The target is the gp53-like C-terminal domain of a putative tail fiber protein from Novosphingobium guangzhouense.

Target sequence: MKLAQNGYIRFFGFQMGWGRFSAGSNGSTAVDFAEAFPTACFSVVASGSSDTSSDAKDNWPAVQTSSITRTGFSVFNANDNSDNCAYIAVGY

The site is a largely hydrophobic face of beta strands, including F11, F14, W18, V45, I88 and V90, bordered by loops carrying F12, S49 and W60. The starting binder, a helical protein of 85 residues, meets it mainly through its first two helices.

Starting binder: SELLAFVAGFKAAVFILFDPNDDNDDQIDRELDQVEELLDKMEEPAAKSNPEMARMIKKMKKLLRELKNGGDPEDFEEKLDQLAQ

In silico complex, binder last:
């Protein structure tokens, strides 16, 4: 296990991973898990924040479900600014 | 124990989602909904492999709903720790 900002644990044959990343403006960003899933990642949720002075929070980072692999995933950020984001992933 | 590992990881993951610079209630509600949905997706596989984990997931979802309904985050963390014991 790794209990850090970008970390993972395994329990009951599952793996949970988490981390923080920056999502660049108007595009896709690839994110690597701290530790690859042994078999598959079956769900990723992501959340971001924006500068409250100029950005609306209407554009959450969108996890591109078809991009999910054992080693990572991609998100699309539609904002004109980069977002500081976090994710949680589960699998086995 | 496996339950302690699960609770420790869940706590770490949930607190990673909360941006310390963002106190927007709508953002927090969306984040809590996403965590509940993630637990929903784990529940059926857990029930097939470990019924105790599935019961734990149900209790965690209840705690998330309490937090979303105005619950105290410190109380949420304490109750989550008690589930591992």
């Amino acid at each position: 296990m790794k209990l850090a900002q970008n970390g993972y644990i395994r329990f009951f044959g599952f793996q949970m991973g988490w981390g923080r990343f920056s999502a660049g403006s108007n595009g896709s960003t690839a994110v690597d898990f701290a530790e690859a899933f042994p078999t598959a990642c079956f769900s990723v949720v992501a959340s971001g924040s924006s500068d409250t002075s100029s950005d609306a929070k209407d554009n959450w980072p969108a996890v591109q479900t078809s991009s999910i692999t054992r080693t990572g995933f991609s998100v699309f950020n539609a904002n004109d600014n980069s977002d500081n984001c976090a994710y949680i992933a589960v699998g086995y | 124990s496996e339950l302690l590992a699960f609770v420790a990881g869940f706590k770490a993951a949930v607190f990673i989602l909360f941006d310390p610079n963002d106190d927007n209630d709508d953002q927090i509600d969306r984040e809590l909904d996403q965590v509940e949905e993630l637990l929903d997706k784990m529940e059926e596989p857990a029930a097939k492999s470990n019924p105790e984990m599935a019961r734990m997931i149900k209790k965690m979802k209840k705690l998330l709903r309490e937090l979303k309904n105005g619950g105290d985050p410190e109380d949420f963390e304490e109750k989550l720790d008690q589930l591992a014991q």

All structures here, and all gains, losses and ties, come from computation rather than measurement. Each trial modifies the best design so far, called the reference, and is compared with it. Substitutions are always in the binder.

## Trial 1: E2L + M42I

E2, in helix 1, touches target F12 and hydrogen bonds to its backbone. M42, in helix 2, rests against target F11, F42 and V90. The pair underperforms in silico.

L2 still touches F12 but cannot make the side-chain hydrogen bond, while I42 trades target F42 and V90 for F14. The lost bond is a plausible cost, though either substitution could be responsible.

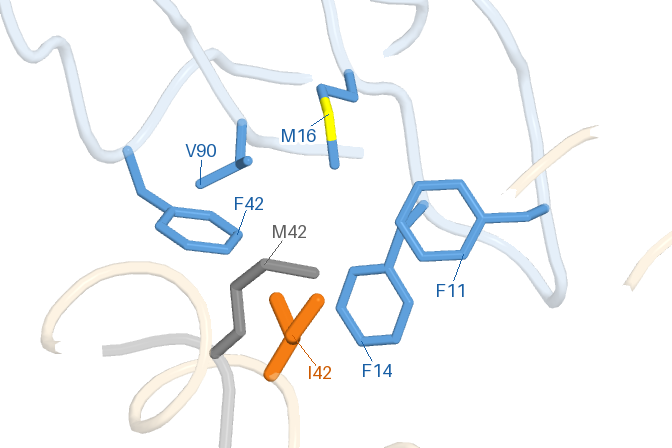
M42I beside target F11, F14, M16, F42 and V90, with the old side chain gray, the new one orange and target residues blue. The close-ups each come from a single predicted structure, whose polar contacts are dashed; the description keeps to bonds found in a majority of the models.

## Trial 2: A13M + K41N

A13, in helix 1, sits against target W18 and I88, and K41, in helix 2, lies along target F42. This variant comes out behind in the prediction.

M13 additionally reaches target M16, and N41 leaves F42 to hydrogen bond with target S43. Elsewhere, the binder loses hydrogen bonds to target G48 and S49. A larger residue at 13 may nudge the helix out of place, but its effect is not isolated.

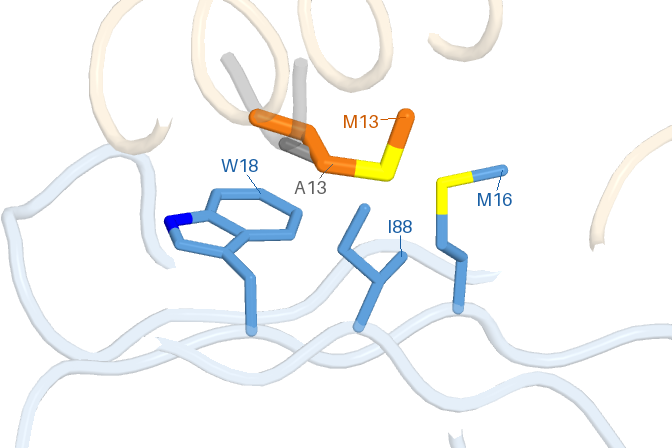
A13M with target M16, W18 and I88.

## Trial 3: L32I

L32, in helix 2, has no consistent contact with the target. The variant outperforms the reference in silico by a wide margin and replaces it.

I32 makes no consistent contact either, and the only addition is binder A13 touching target M16. That hardly explains so large a gain. The beta-branched side chain may alter how the binder's helices fit together.

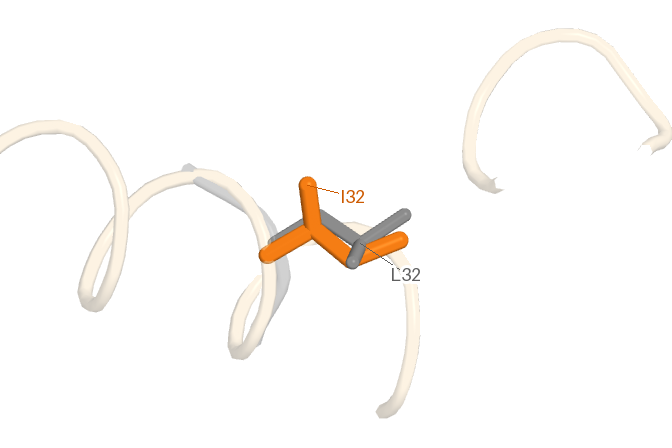
L32I, with no target residue near enough to be drawn.

## Trial 4: N24D + R30H

In the reference, loop residue N24 hydrogen bonds to target T52, and R30, in helix 2, leans on target W60. The prediction is about level, so the reference stays.

D24 loses its steady contact, while H30 keeps W60. Unless the effects cancel, the T52 bond seems dispensable, and an imidazole can stand in for arginine against the indole ring.

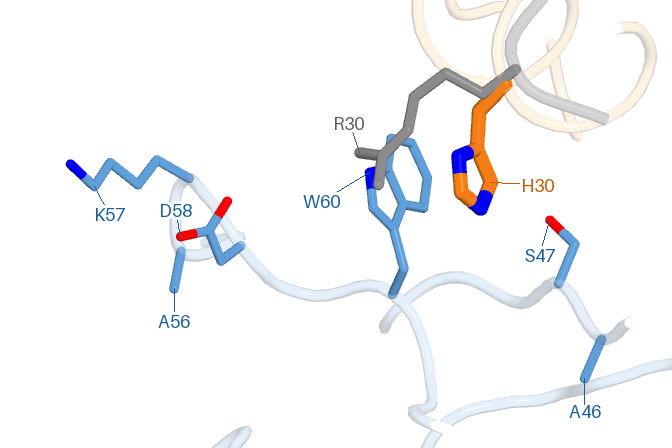
R30H near target W60, with A46, S47 and A56 to D58.

## Trial 5: E2Q

E2 now touches target F11 and F12 and still bonds to the F12 backbone. Swapping it for glutamine makes no real difference in silico.

Q2 gives up F11 but retains both the F12 contact and the hydrogen bond. The negative charge appears unnecessary when a similar polar group takes over.

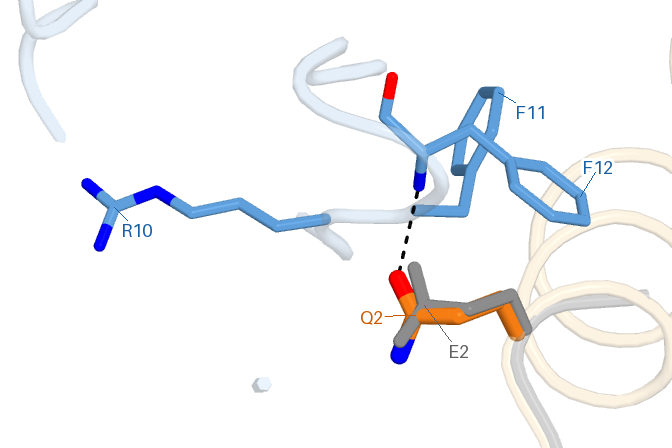
E2Q beside target R10, F11 and F12.

## Trial 6: G9M + M42L

G9, in helix 1, only grazes target I9, M16 and W18, while M42 contacts target F11, F42 and V90. Together the substitutions come out ahead in the prediction, and both are carried forward.

M9 reaches target L3, I9 and W18, and L42 settles against target F11 and F14. Binder F6 and F10 pick up target M16, and F10 also meets I88, although binder A5, A12 and A13 lose some contact. Methionine plausibly fills hydrophobic space that glycine leaves empty, and it suits a helix better. Neither substitution is tested alone, so the credit belongs to the pair.

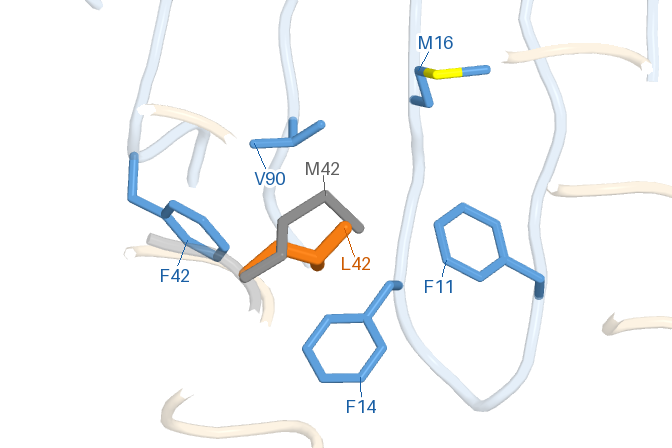
M42L among target F11, F14, M16, F42 and V90.

## Trial 7: L3F + A46F

Binder L3, in helix 1, rests on target F12, and binder A46, in helix 2, just brushes target F14. The prediction puts this variant far behind.

F3 keeps F12, and the new F46 meets target F11, F12 and F14. Across the interface, however, binder D19 loses its salt bridge to target R20, and binder P20 lets go of target G48 and S49. Added bulk at one end may tilt the binder away at the other.

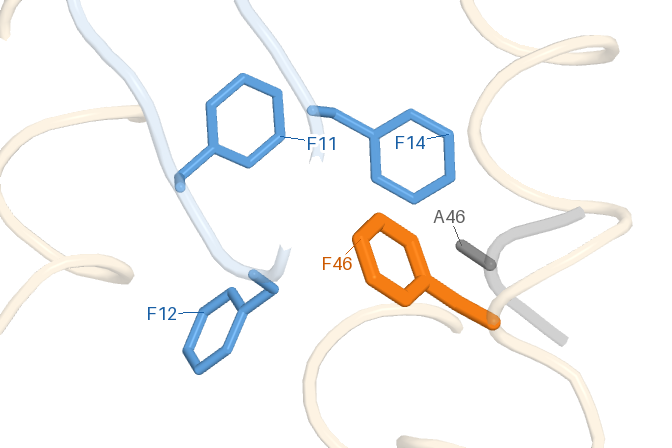
A46F against target F11, F12 and F14.

## Trial 8: N50L

N50, in the loop after helix 2, makes only glancing contact with target F12. The result is essentially a tie in silico.

L50 engages F12 more fully, while binder F10 loses target I88 and binder Q27 loses its hydrogen bond to target W60. Extra hydrophobic contact at this edge seems to bring no net benefit.

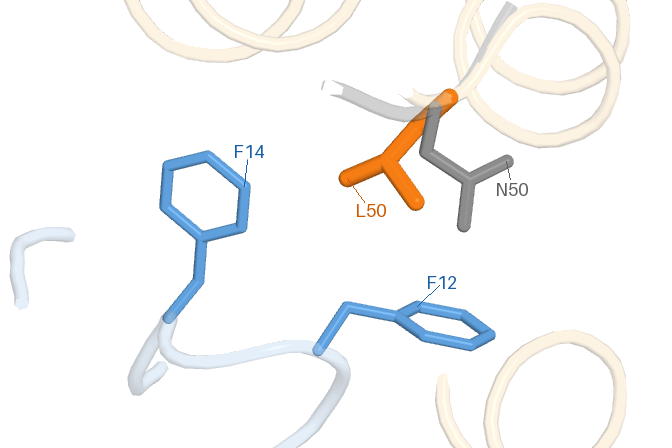
N50L near target F12 and F14.

## Trial 9: E2V + M53I

E2 touches target F11 and F12 and bonds to the F12 backbone. M53, in helix 3, contacts target F11, F12 and F14. The combination underperforms in silico.

Both new residues keep those aromatic neighbors, but valine cannot supply the hydrogen bond. Binder L3 also leaves F12, and the salt bridge to target R20 disappears. As in trial 1, a nonpolar residue at 2 accompanies a decline, which suggests the bond matters, though M53I may contribute.

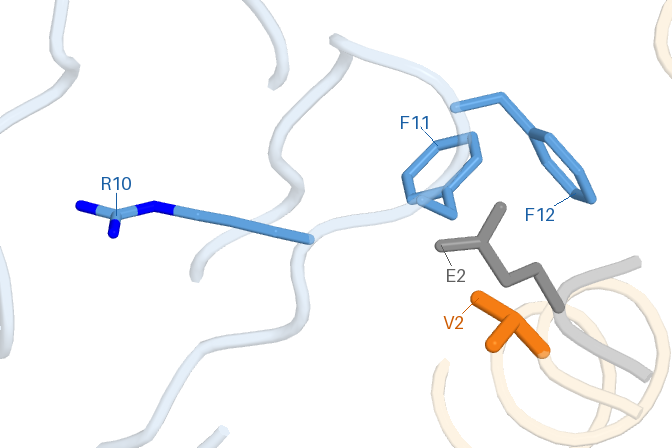
E2V beside target R10, F11 and F12.

## Trial 10: L3F

Binder L3, whose partner is target F12, now changes on its own. This design falls far behind in the prediction.

F3 still touches F12, but the links from binder D19 and P20 to target R20, G48 and S49 are lost again. L3F is therefore enough to cause a drop like that in trial 7. The rigid ring may fit this spot only by shifting helix 1.

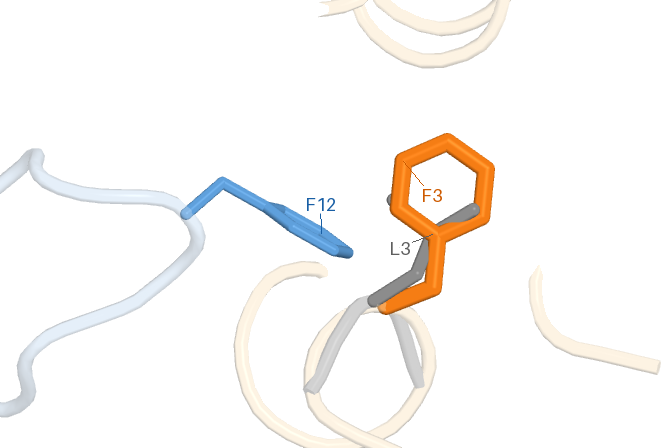
L3F next to target F12.

## Trial 11: L3I + A13K

Binder L3 lies against target F12, and A13 against target W18 and I88. In silico, the variant underperforms the reference.

I3 holds F12, whereas K13 keeps only W18. Binder F10 loses target M16 and I88, and binder I16 loses target R20. A long, charged side chain probably suits this hydrophobic spot poorly, and crowding would also fit the A13M result. L3I could share the blame.

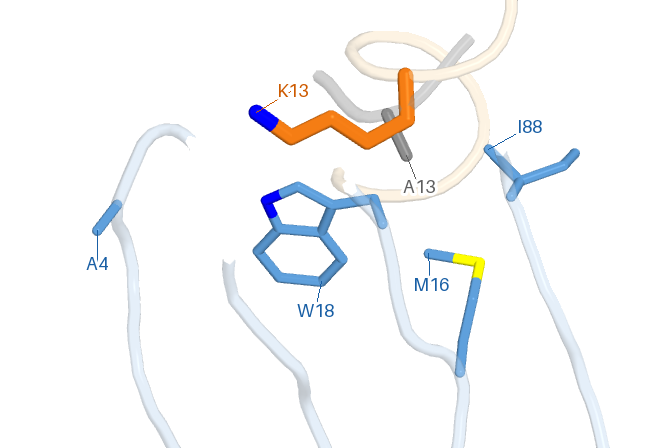
A13K with target A4, M16, W18 and I88.

## Trial 12: P20L

P20, in the loop after helix 1, touches target G48, N84 and C85, and its backbone hydrogen bonds to target S49. The prediction is roughly unchanged.

L20 preserves that bond and contacts target S49, C85 and A86. A backbone interaction can survive a change of side chain, which may explain the tolerance.

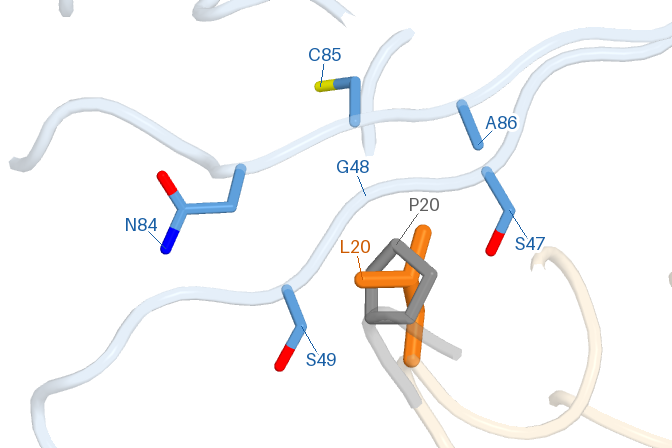
P20L between target S47 to S49 and N84 to A86.

## Trial 13: K41R

K41 lies along target F42. With arginine here, the design finishes about even in silico.

R41 keeps the contact and adds a hydrogen bond to the F42 backbone, while binder Q27 loses its bond to target W60. Either long, basic side chain seems adequate against this ring.

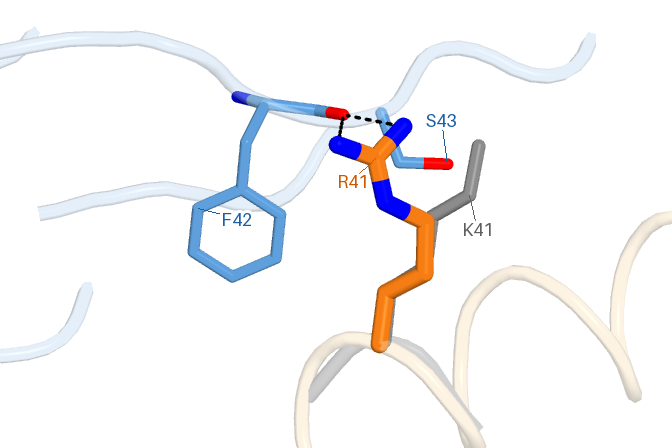
K41R beside target F42 and S43.

## Trial 14: F6Y + L42F

F6, in helix 1, contacts target F11 and M16, and L42 contacts target F11 and F14. The pair underperforms heavily in silico.

Y6 keeps only F11, while the binder's new F42 has the same partners as leucine. Binder F10 loses target M16 and I88, and the salt bridge to target R20 breaks. A hydroxyl in a hydrophobic patch, a bulkier residue at 42, or both may disturb the fit.

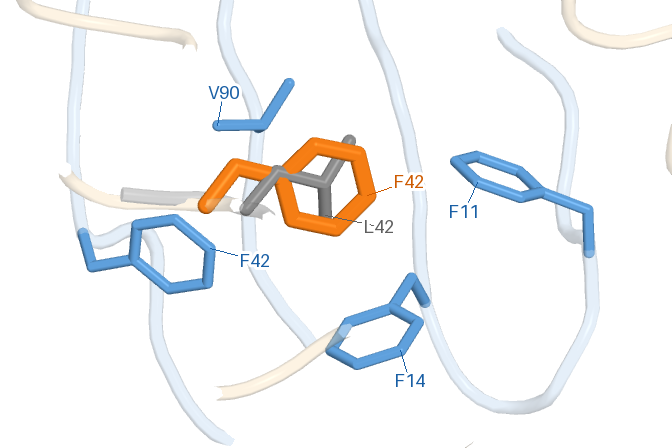
L42F among target F11, F14, F42 and V90.

## Trial 15: N50F

N50, which skims target F12, becomes aromatic. The variant comes out neither ahead nor behind in the prediction.

F50 reaches both target F12 and F14, and binder Q27 again loses its bond to target W60. As with leucine, covering more of this edge appears to add little.

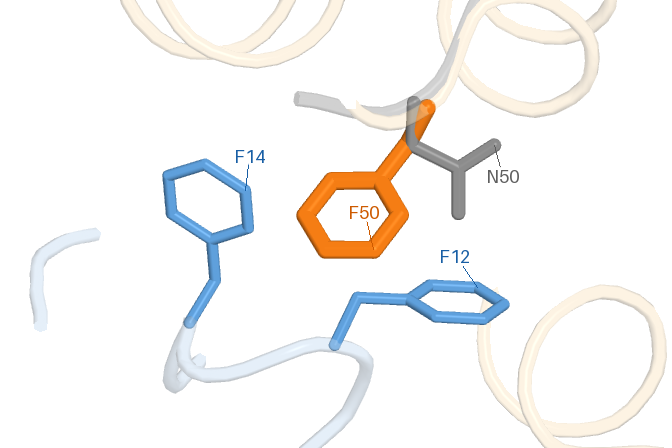
N50F near target F12 and F14.

## Trial 16: E2Q + L17Q

E2 touches target F11 and F12 and bonds to the F12 backbone. L17, in helix 1, nestles among target V45, A46, S47, Y87 and I88, with a backbone hydrogen bond to S47. The prediction places the pair far behind.

Q2 preserves its contacts. Q17 gains a hydrogen bond to the V45 backbone but loses the close fit against V45 and A46, and the salt bridge to target R20 goes too. Since E2Q was neutral on an earlier reference, the likelier cause is the polar amide at 17 in a largely nonpolar hollow.

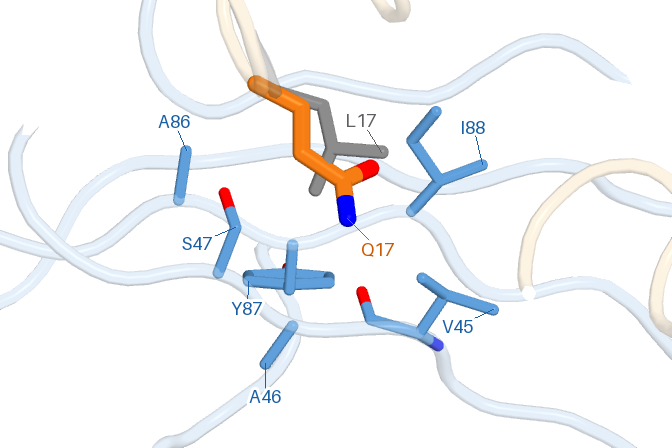
L17Q among target V45, A46, S47, A86, Y87 and I88.

## The resulting design

The best design is the reference from trial 6, carrying G9M + L32I + M42L. It far outperforms the start in silico, and its interface is predicted with confidence.

Final binder: SELLAFVAMFKAAVFILFDPNDDNDDQIDREIDQVEELLDKLEEPAAKSNPEMARMIKKMKKLLRELKNGGDPEDFEEKLDQLAQ

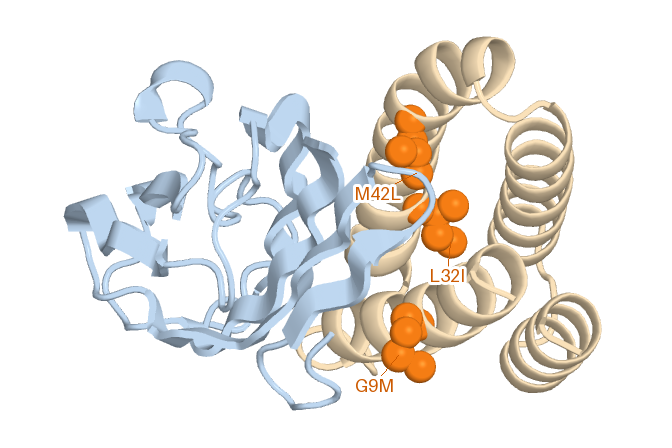
The whole final complex, with the target pale blue, the binder pale orange and the side chains that differ from the start as orange spheres.

## What the target wants

The predictions favor a closely fitted hydrophobic surface. Binder F6, M9, F10, A13 and L17 cover the strands around target W18 and I88, with a small residue apparently preferred at 13 and a nonpolar one at 17. Binder L38 covers target V45 and V90, while L3, L42 and M53 surround the target's F11, F12 and F14 cluster. Isoleucine is strongly favored over leucine at 32, despite lacking steady target contact.

At the margins, the predictions favor a hydrogen-bonding side chain at binder position 2 and an intact link from binder D19 to target R20, which is missing in every large decline. Binder positions 20, 24, 30, 41 and 50 accept some variation without gain.

The clearest thing to avoid is phenylalanine at binder position 3. Glutamine at 17, long side chains at 13, nonpolar residues at 2 and F6Y + L42F are also disfavored, though that evidence comes from paired substitutions.